The starting design is a nanobody that sits against a flavin reductase family protein from Actinophytocola sp. All structures here are computed, and every verdict on binding is a prediction drawn from them, not a measurement.

Target sequence: MTSTVLTTVDREGWWWACPATSVASLSVSAGQRLLAISIAPDAAGRDTFATADALAIHVLGPEQEALADHFARHPTDFDTAQSAHGLRVECGFEAVPLLADVASRLECRRVNVLTVDEKVVLLAKVVRSHPAPLLRQAS

Starting nanobody: QVQLVESGGGLVQPGRSLRLSCAASGYTGRIFYMAWYRQAPGKQRELVASITNKGGTRYADSVKGRFTISRDNGKNTVYLQMNSLKPEDTAVYYCNVNVGNYWGQGTQVTVSS

Co-folded model of the target and the binder:
Amino acid sequence: MTSTVLTTVDREGWWWACPATSVASLSVSAGQRLLAISIAPDAAGRDTFATADALAIHVLGPEQEALADHFARHPTDFDTAQSAHGLRVECGFEAVPLLADVASRLECRRVNVLTVDEKVVLLAKVVRSHPAPLLRQAS
Amino acid sequence: QVQLVESGGGLVQPGRSLRLSCAASGYTGRIFYMAWYRQAPGKQRELVASITNKGGTRYADSVKGRFTISRDNGKNTVYLQMNSLKPEDTAVYYCNVNVGNYWGQGTQVTVSS
């Protein structure tokens, strides 16, 4: 199972990242790509992602488990992620931080949020996709 | 191409103040996040202070209450006001934008006892 990390930016301009518990692709008749993204009820960034208009979804490579573990514990600490785990950040749609050198990433606009008890599910439209890097193209 | 130019360092006595400046040029996107790092000889580069494009600030515990980060509206410039300087603040100071992989030469701050 690959780790999935969400990113967004809050109203004060701080970047947030947290692991997703699940991401499901939805089919639509107009060719639009919609996703349902689940966030753990106790995730520190739950409310931030529930109110953000845009987010990015990152599928991490197998060697990037430490980065996912870092954001699970420290959702706003991008500086230690850079210094200790080699994170590089690019600027995405609506100022959302993009994690560089990941297997793939999707930039999304949140179109709805569903809250049942304490569970949050984001409904998001994909606005730009970044394909997986070609890890074997030189070998 | 992105260039980061730090300035304002120098040799000062403990208890004195310095103001560092950093100008970012050649950056083709919006700058949402600016930060100051420092590196003393034989140590890892550490975060000192950071500021968002909306005025949010954060500081390392070792500098809270003594250092103030700010940025200039309409410019890609970040400042670090360093008051009550201590010998342990001695380091080369670097700025960074958007957690990027571009680093300048830095500016040396030396606080001699």

Residues are numbered sequentially along each chain, not by an antibody scheme. In CDR1, F32 lies against target C91 and A95, while Y33 covers target W14 and W15 and hydrogen-bonds to D79. Framework Y37 and L47 also meet that aspartate. CDR2 lines target E12 to W14 with T52, K54 and R58, and V99 in CDR3 touches target W15, F78, Q82 and V89. This design is the first reference; any candidate that beats the reference replaces it.

## Candidate 1: R58H and N96G

R58H with N96G scores far below the reference. Binder R58 rests on target W14, whereas N96 only grazes target Q82. The candidate cannot be placed reliably, so the cost could come from uncovering the tryptophan, loosening CDR3 with glycine, or both.

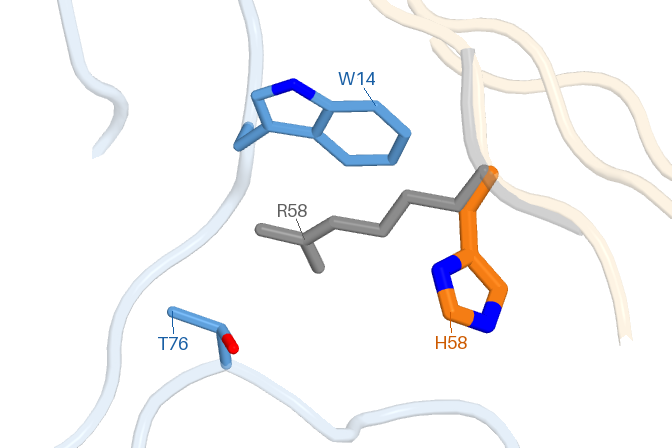
R58H overlaid on the reference pose, with the old side chain gray, the new one orange, and target W14 and T76 blue. Each close-up shows one of several predicted models, with close polar atoms joined by dashes; the text follows the consensus of the predictions, so the two can differ.

## Candidate 2: Y33W and K54E

Together, Y33W and K54E rank much worse, and no dependable pose emerges. Tryptophan may be too bulky for the tyrosine's place against target W14, W15 and D79. Glutamate also puts a negative charge where lysine met target E12, inviting repulsion.

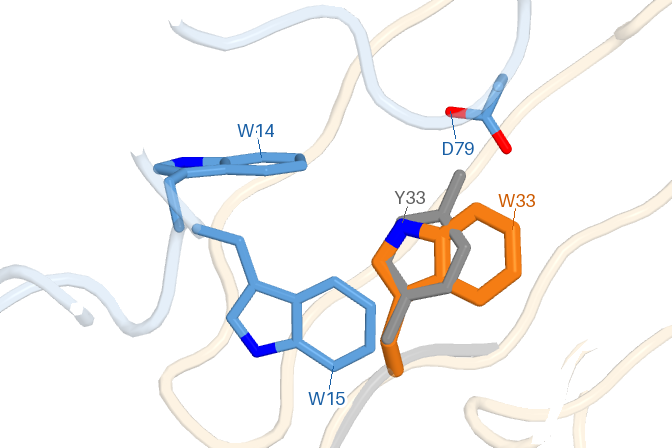
Y33W laid onto the reference pose beside target W14, W15 and D79.

## Candidate 3: Y33I

Y33I is predicted to boost binding greatly. Isoleucine keeps contact with target W14 and W15 but gives up D79, hydrogen bond included. Elsewhere, binder T52 gains packing against target E12, while L47 loses it with target D79 and V99 with target Q82. A compact hydrophobic fit against the tryptophans seems to be worth more than the lost bond. Y33I is carried forward.

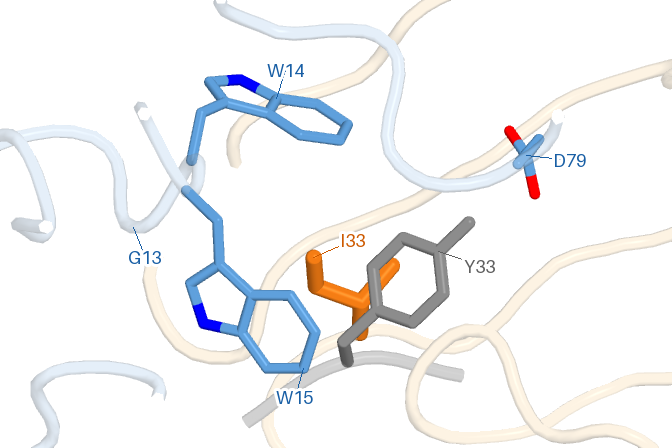
Y33I with target G13, W14, W15 and D79.

## Candidate 4: T52Y and N98S

With T52Y and N98S, the modelled interaction gets much weaker. In the reference, T52 fits against target E12, G13 and W14 and hydrogen-bonds to the E12 backbone, while N98 touches target W15. Tyrosine may overfill the first site and serine underfill the second, but there is no trustworthy pose to check.

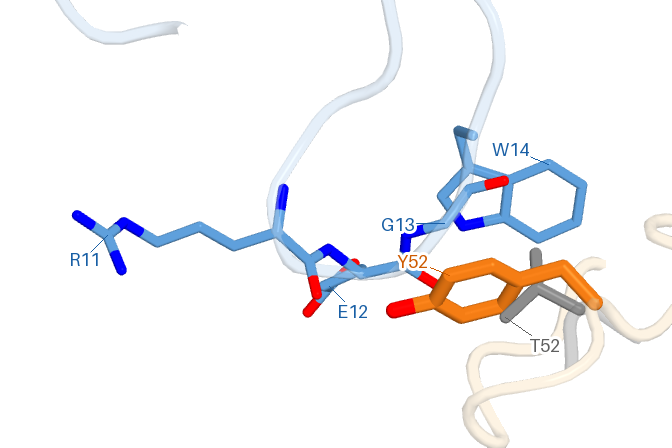
T52Y superimposed on the reference pose near target R11, E12, G13 and W14.

## Candidate 5: I33L and G56L

The pair I33L and G56L comes out far behind in the prediction, with no settled placement. Leucine branches differently from isoleucine and may fit target W14 and W15 less well. At binder position 56, it adds bulk where glycine just brushes target E12 and W14. Either could be responsible.

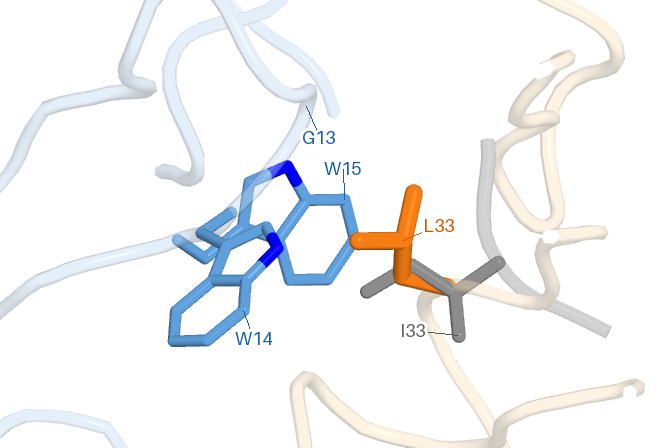
I33L beside target G13, W14 and W15.

## Candidate 6: K54N and G56D

Combining K54N with G56D is predicted to diminish binding sharply. The new contacts are uncertain, but both binder positions lie near target E12. Removing a positive charge and adding a negative one plausibly makes CDR2 a poor partner for that glutamate.

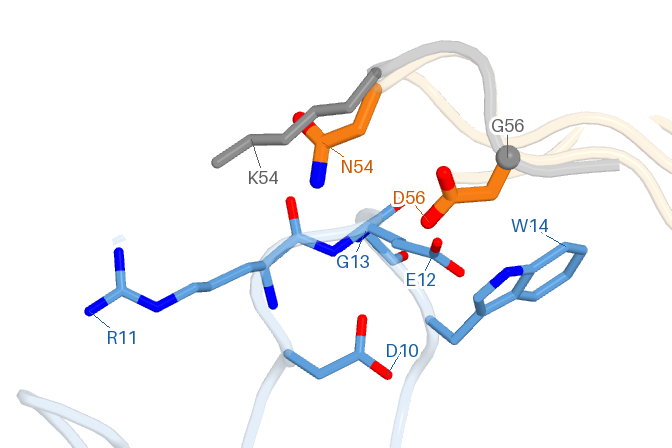
K54N and G56D on the reference pose, alongside target D10 through W14.

## Candidate 7: R30S and S50D

R30S with S50D scores above the reference. Binder R30 only skims target C91 and A95, and serine there makes no lasting contact. D50 lies against target W14 as S50 did, and binder V99 regains target Q82. These contacts do not clearly explain the gain or show which substitution supplies it. Both are kept.

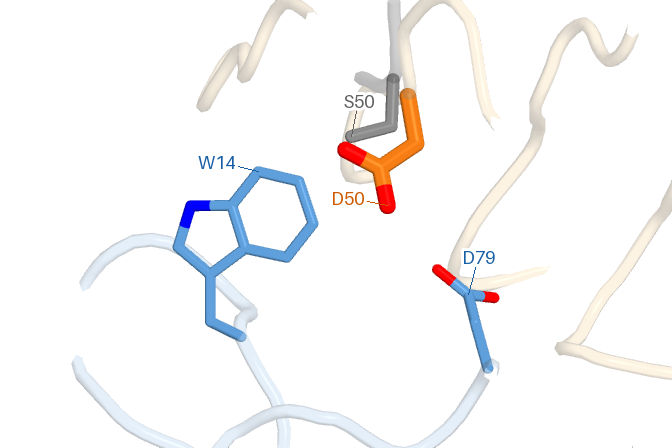
S50D with target W14 and D79.

## Candidate 8: K54Y and R58V

The candidate carrying K54Y and R58V ranks far worse and yields no reliable pose. It replaces the lysine against target E12 and the arginine against target W14. Losing two long, positive side chains may cost both reach and charge complementarity.

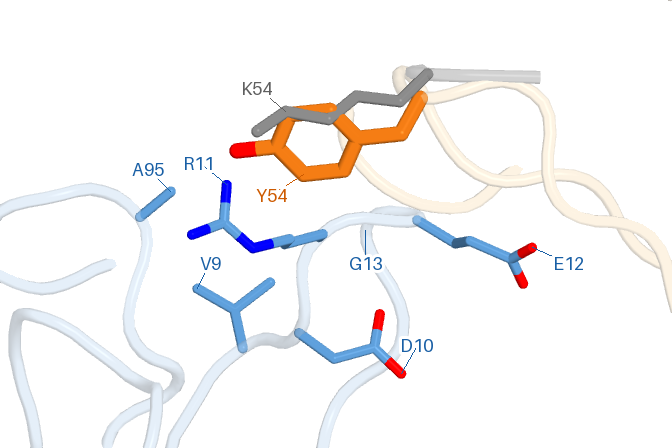
K54Y placed on the reference pose near target V9 through G13 and A95.

## Candidate 9: T52S

T52S comes out behind in the prediction. Serine preserves the hydrogen bond to the target E12 backbone and the contacts with G13 and W14, but no longer packs against E12. Binder F32 also loses target W15, although the G100 backbone gains a hydrogen bond to target Q82. Threonine's methyl group apparently contributes a fit that the hydroxyl alone cannot.

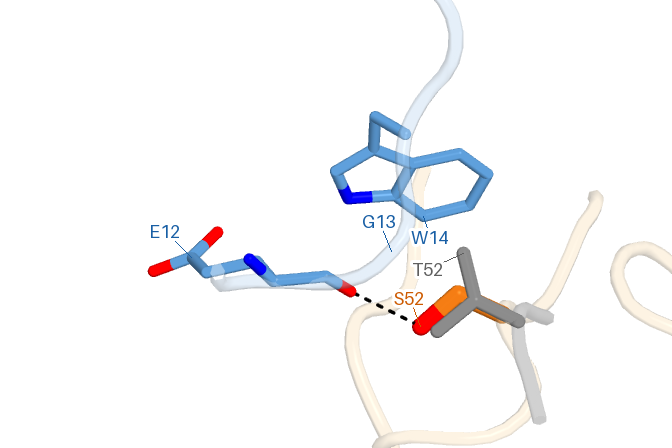
T52S against target E12, G13 and W14.

## Candidate 10: I33N

After I33N, the modelled interaction gets far weaker. Asparagine hydrogen-bonds to the target G13 backbone but abandons W14 and W15. Binder F32 loses target W15 too, and V99 loses target F78 and Q82. New hydrogen bonds from binder G100 to target V89 and from N101 to target Q82 do not compensate, suggesting that hydrophobic packing matters more here.

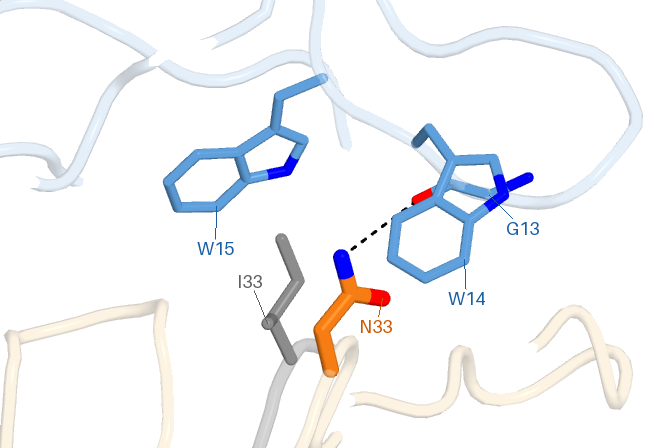
I33N next to target G13, W14 and W15.

## Candidate 11: G56S and V99F

G56S and V99F together rank better than the reference. Where glycine hardly reached, serine touches and hydrogen-bonds to both target E12 and W14. Phenylalanine keeps valine's contacts with target W15 and F78 and trades Q82 for D79. A small hydroxyl group suits the polar partners and a broad ring suits the aromatic ones, so either may help. Both join the reference.

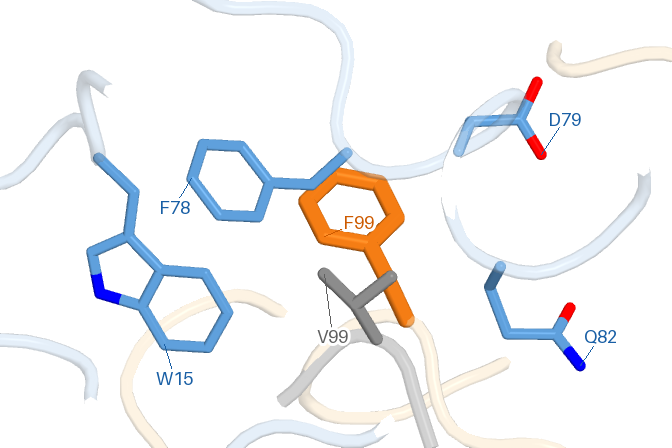
V99F among target W15, F78, D79 and Q82.

## Candidate 12: D50A and R58L

D50A plus R58L scores far below the reference. Both original binder residues lie against target W14, and their shorter, nonpolar replacements may enclose it less well. Without a credible pose, that remains an inference.

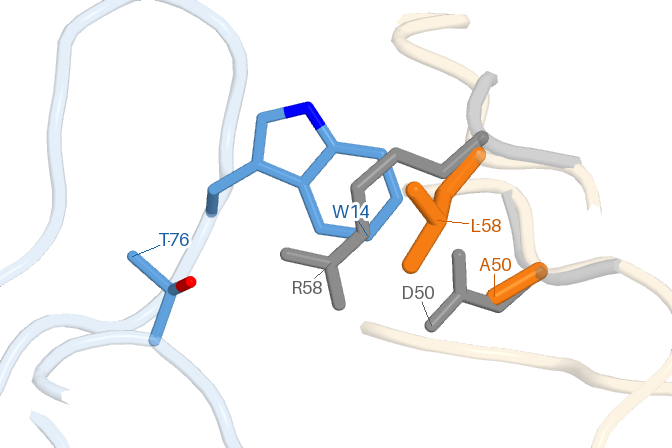
R58L and D50A overlaid on the reference pose with target W14 and T76.

## Candidate 13: F99I

F99I is predicted to diminish binding greatly. Isoleucine still touches target W15, but meets E90 and C91 in place of F78 and D79. Hydrophobicity alone seems insufficient: the flat ring probably spans the gap between the target's W15 strand and F78 helix better.

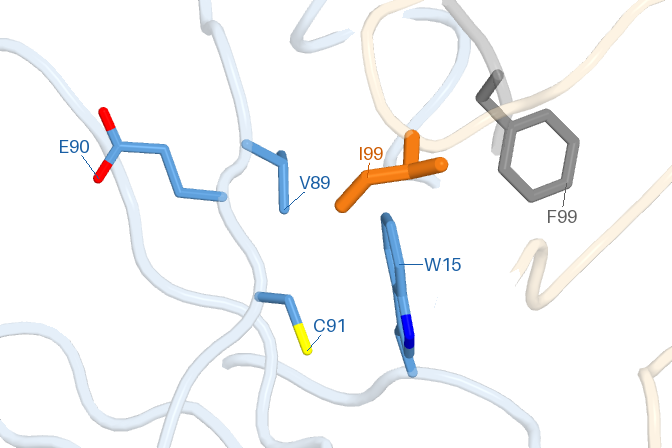
F99I with the earlier binder laid onto the new pose, near target W15, V89, E90 and C91.

## Candidate 14: I33T and S56V

Pairing I33T with S56V leaves the candidate far behind in the prediction, its placement unresolved. Threonine offers target W14 and W15 less hydrophobic surface than isoleucine. Valine lacks the hydroxyl that lets serine bond to target E12 and W14. Both losses could matter.

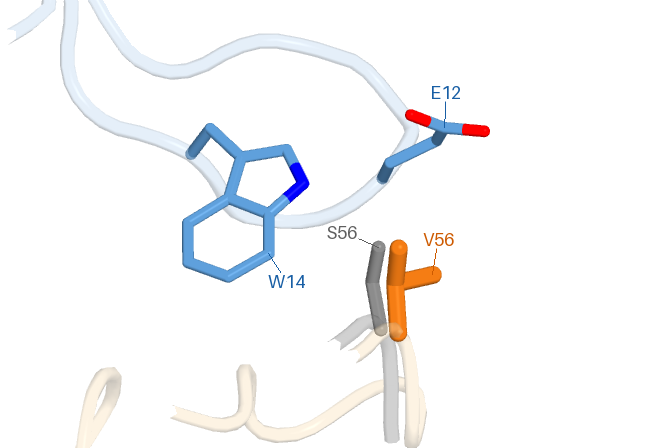
S56V beside target E12 and W14.

## Candidate 15: R58Y and G100S

R58Y with G100S ranks much worse, and no convincing pose is found. A rigid tyrosine may not follow target W14 as the flexible, charged arginine does. Binder G100 has only marginal contact with target Q82, but serine could alter the shape of CDR3.

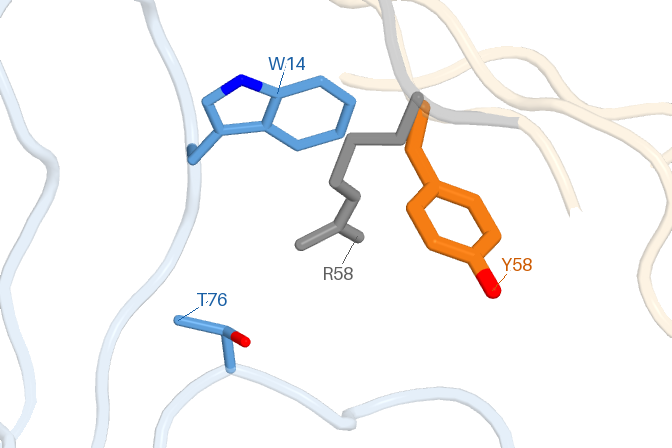
R58Y superimposed on the reference pose near target W14 and T76.

## The resulting design

Candidate 11 is the best overall, carrying R30S, Y33I, S50D, G56S and V99F. It ranks far better than the start, and its interface is predicted with confidence.

Final nanobody: QVQLVESGGGLVQPGRSLRLSCAASGYTGSIFIMAWYRQAPGKQRELVADITNKGSTRYADSVKGRFTISRDNGKNTVYLQMNSLKPEDTAVYYCNVNFGNYWGQGTQVTVSS

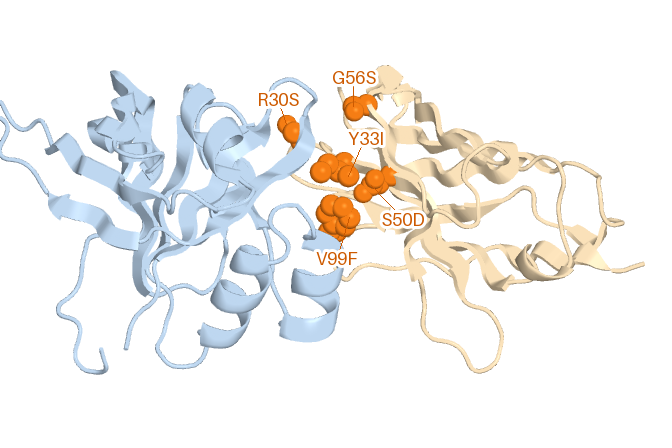
The final complex, with the target pale blue, the binder pale orange and the side chains that differ from the start as orange spheres.

## What this target wants

The predictions favor a binder that closely surrounds target W14 and W15. Single substitutions give the clearest guidance: compact, hydrophobic isoleucine at binder position 33, threonine at 52 for packing plus a backbone hydrogen bond, and aromatic phenylalanine at 99 to link target W15 with F78. Binder F32 and N98 add contact with target W15, while Y37 and L47 meet target D79.

Evidence from paired substitutions is less direct. It favors a small hydrogen-bonding serine at binder position 56, aspartate at 50, and the long, positive K54 and R58 beside target E12 and W14, respectively.

The predictions argue against tyrosine or asparagine at 33, trimming 52 to serine, and isoleucine at 99. More tentatively, they discourage bulk at 52 or 56 and negative charge near target E12. At this site, extra hydrogen bonds appear to be a poor trade when they cost packing against the target's aromatic residues.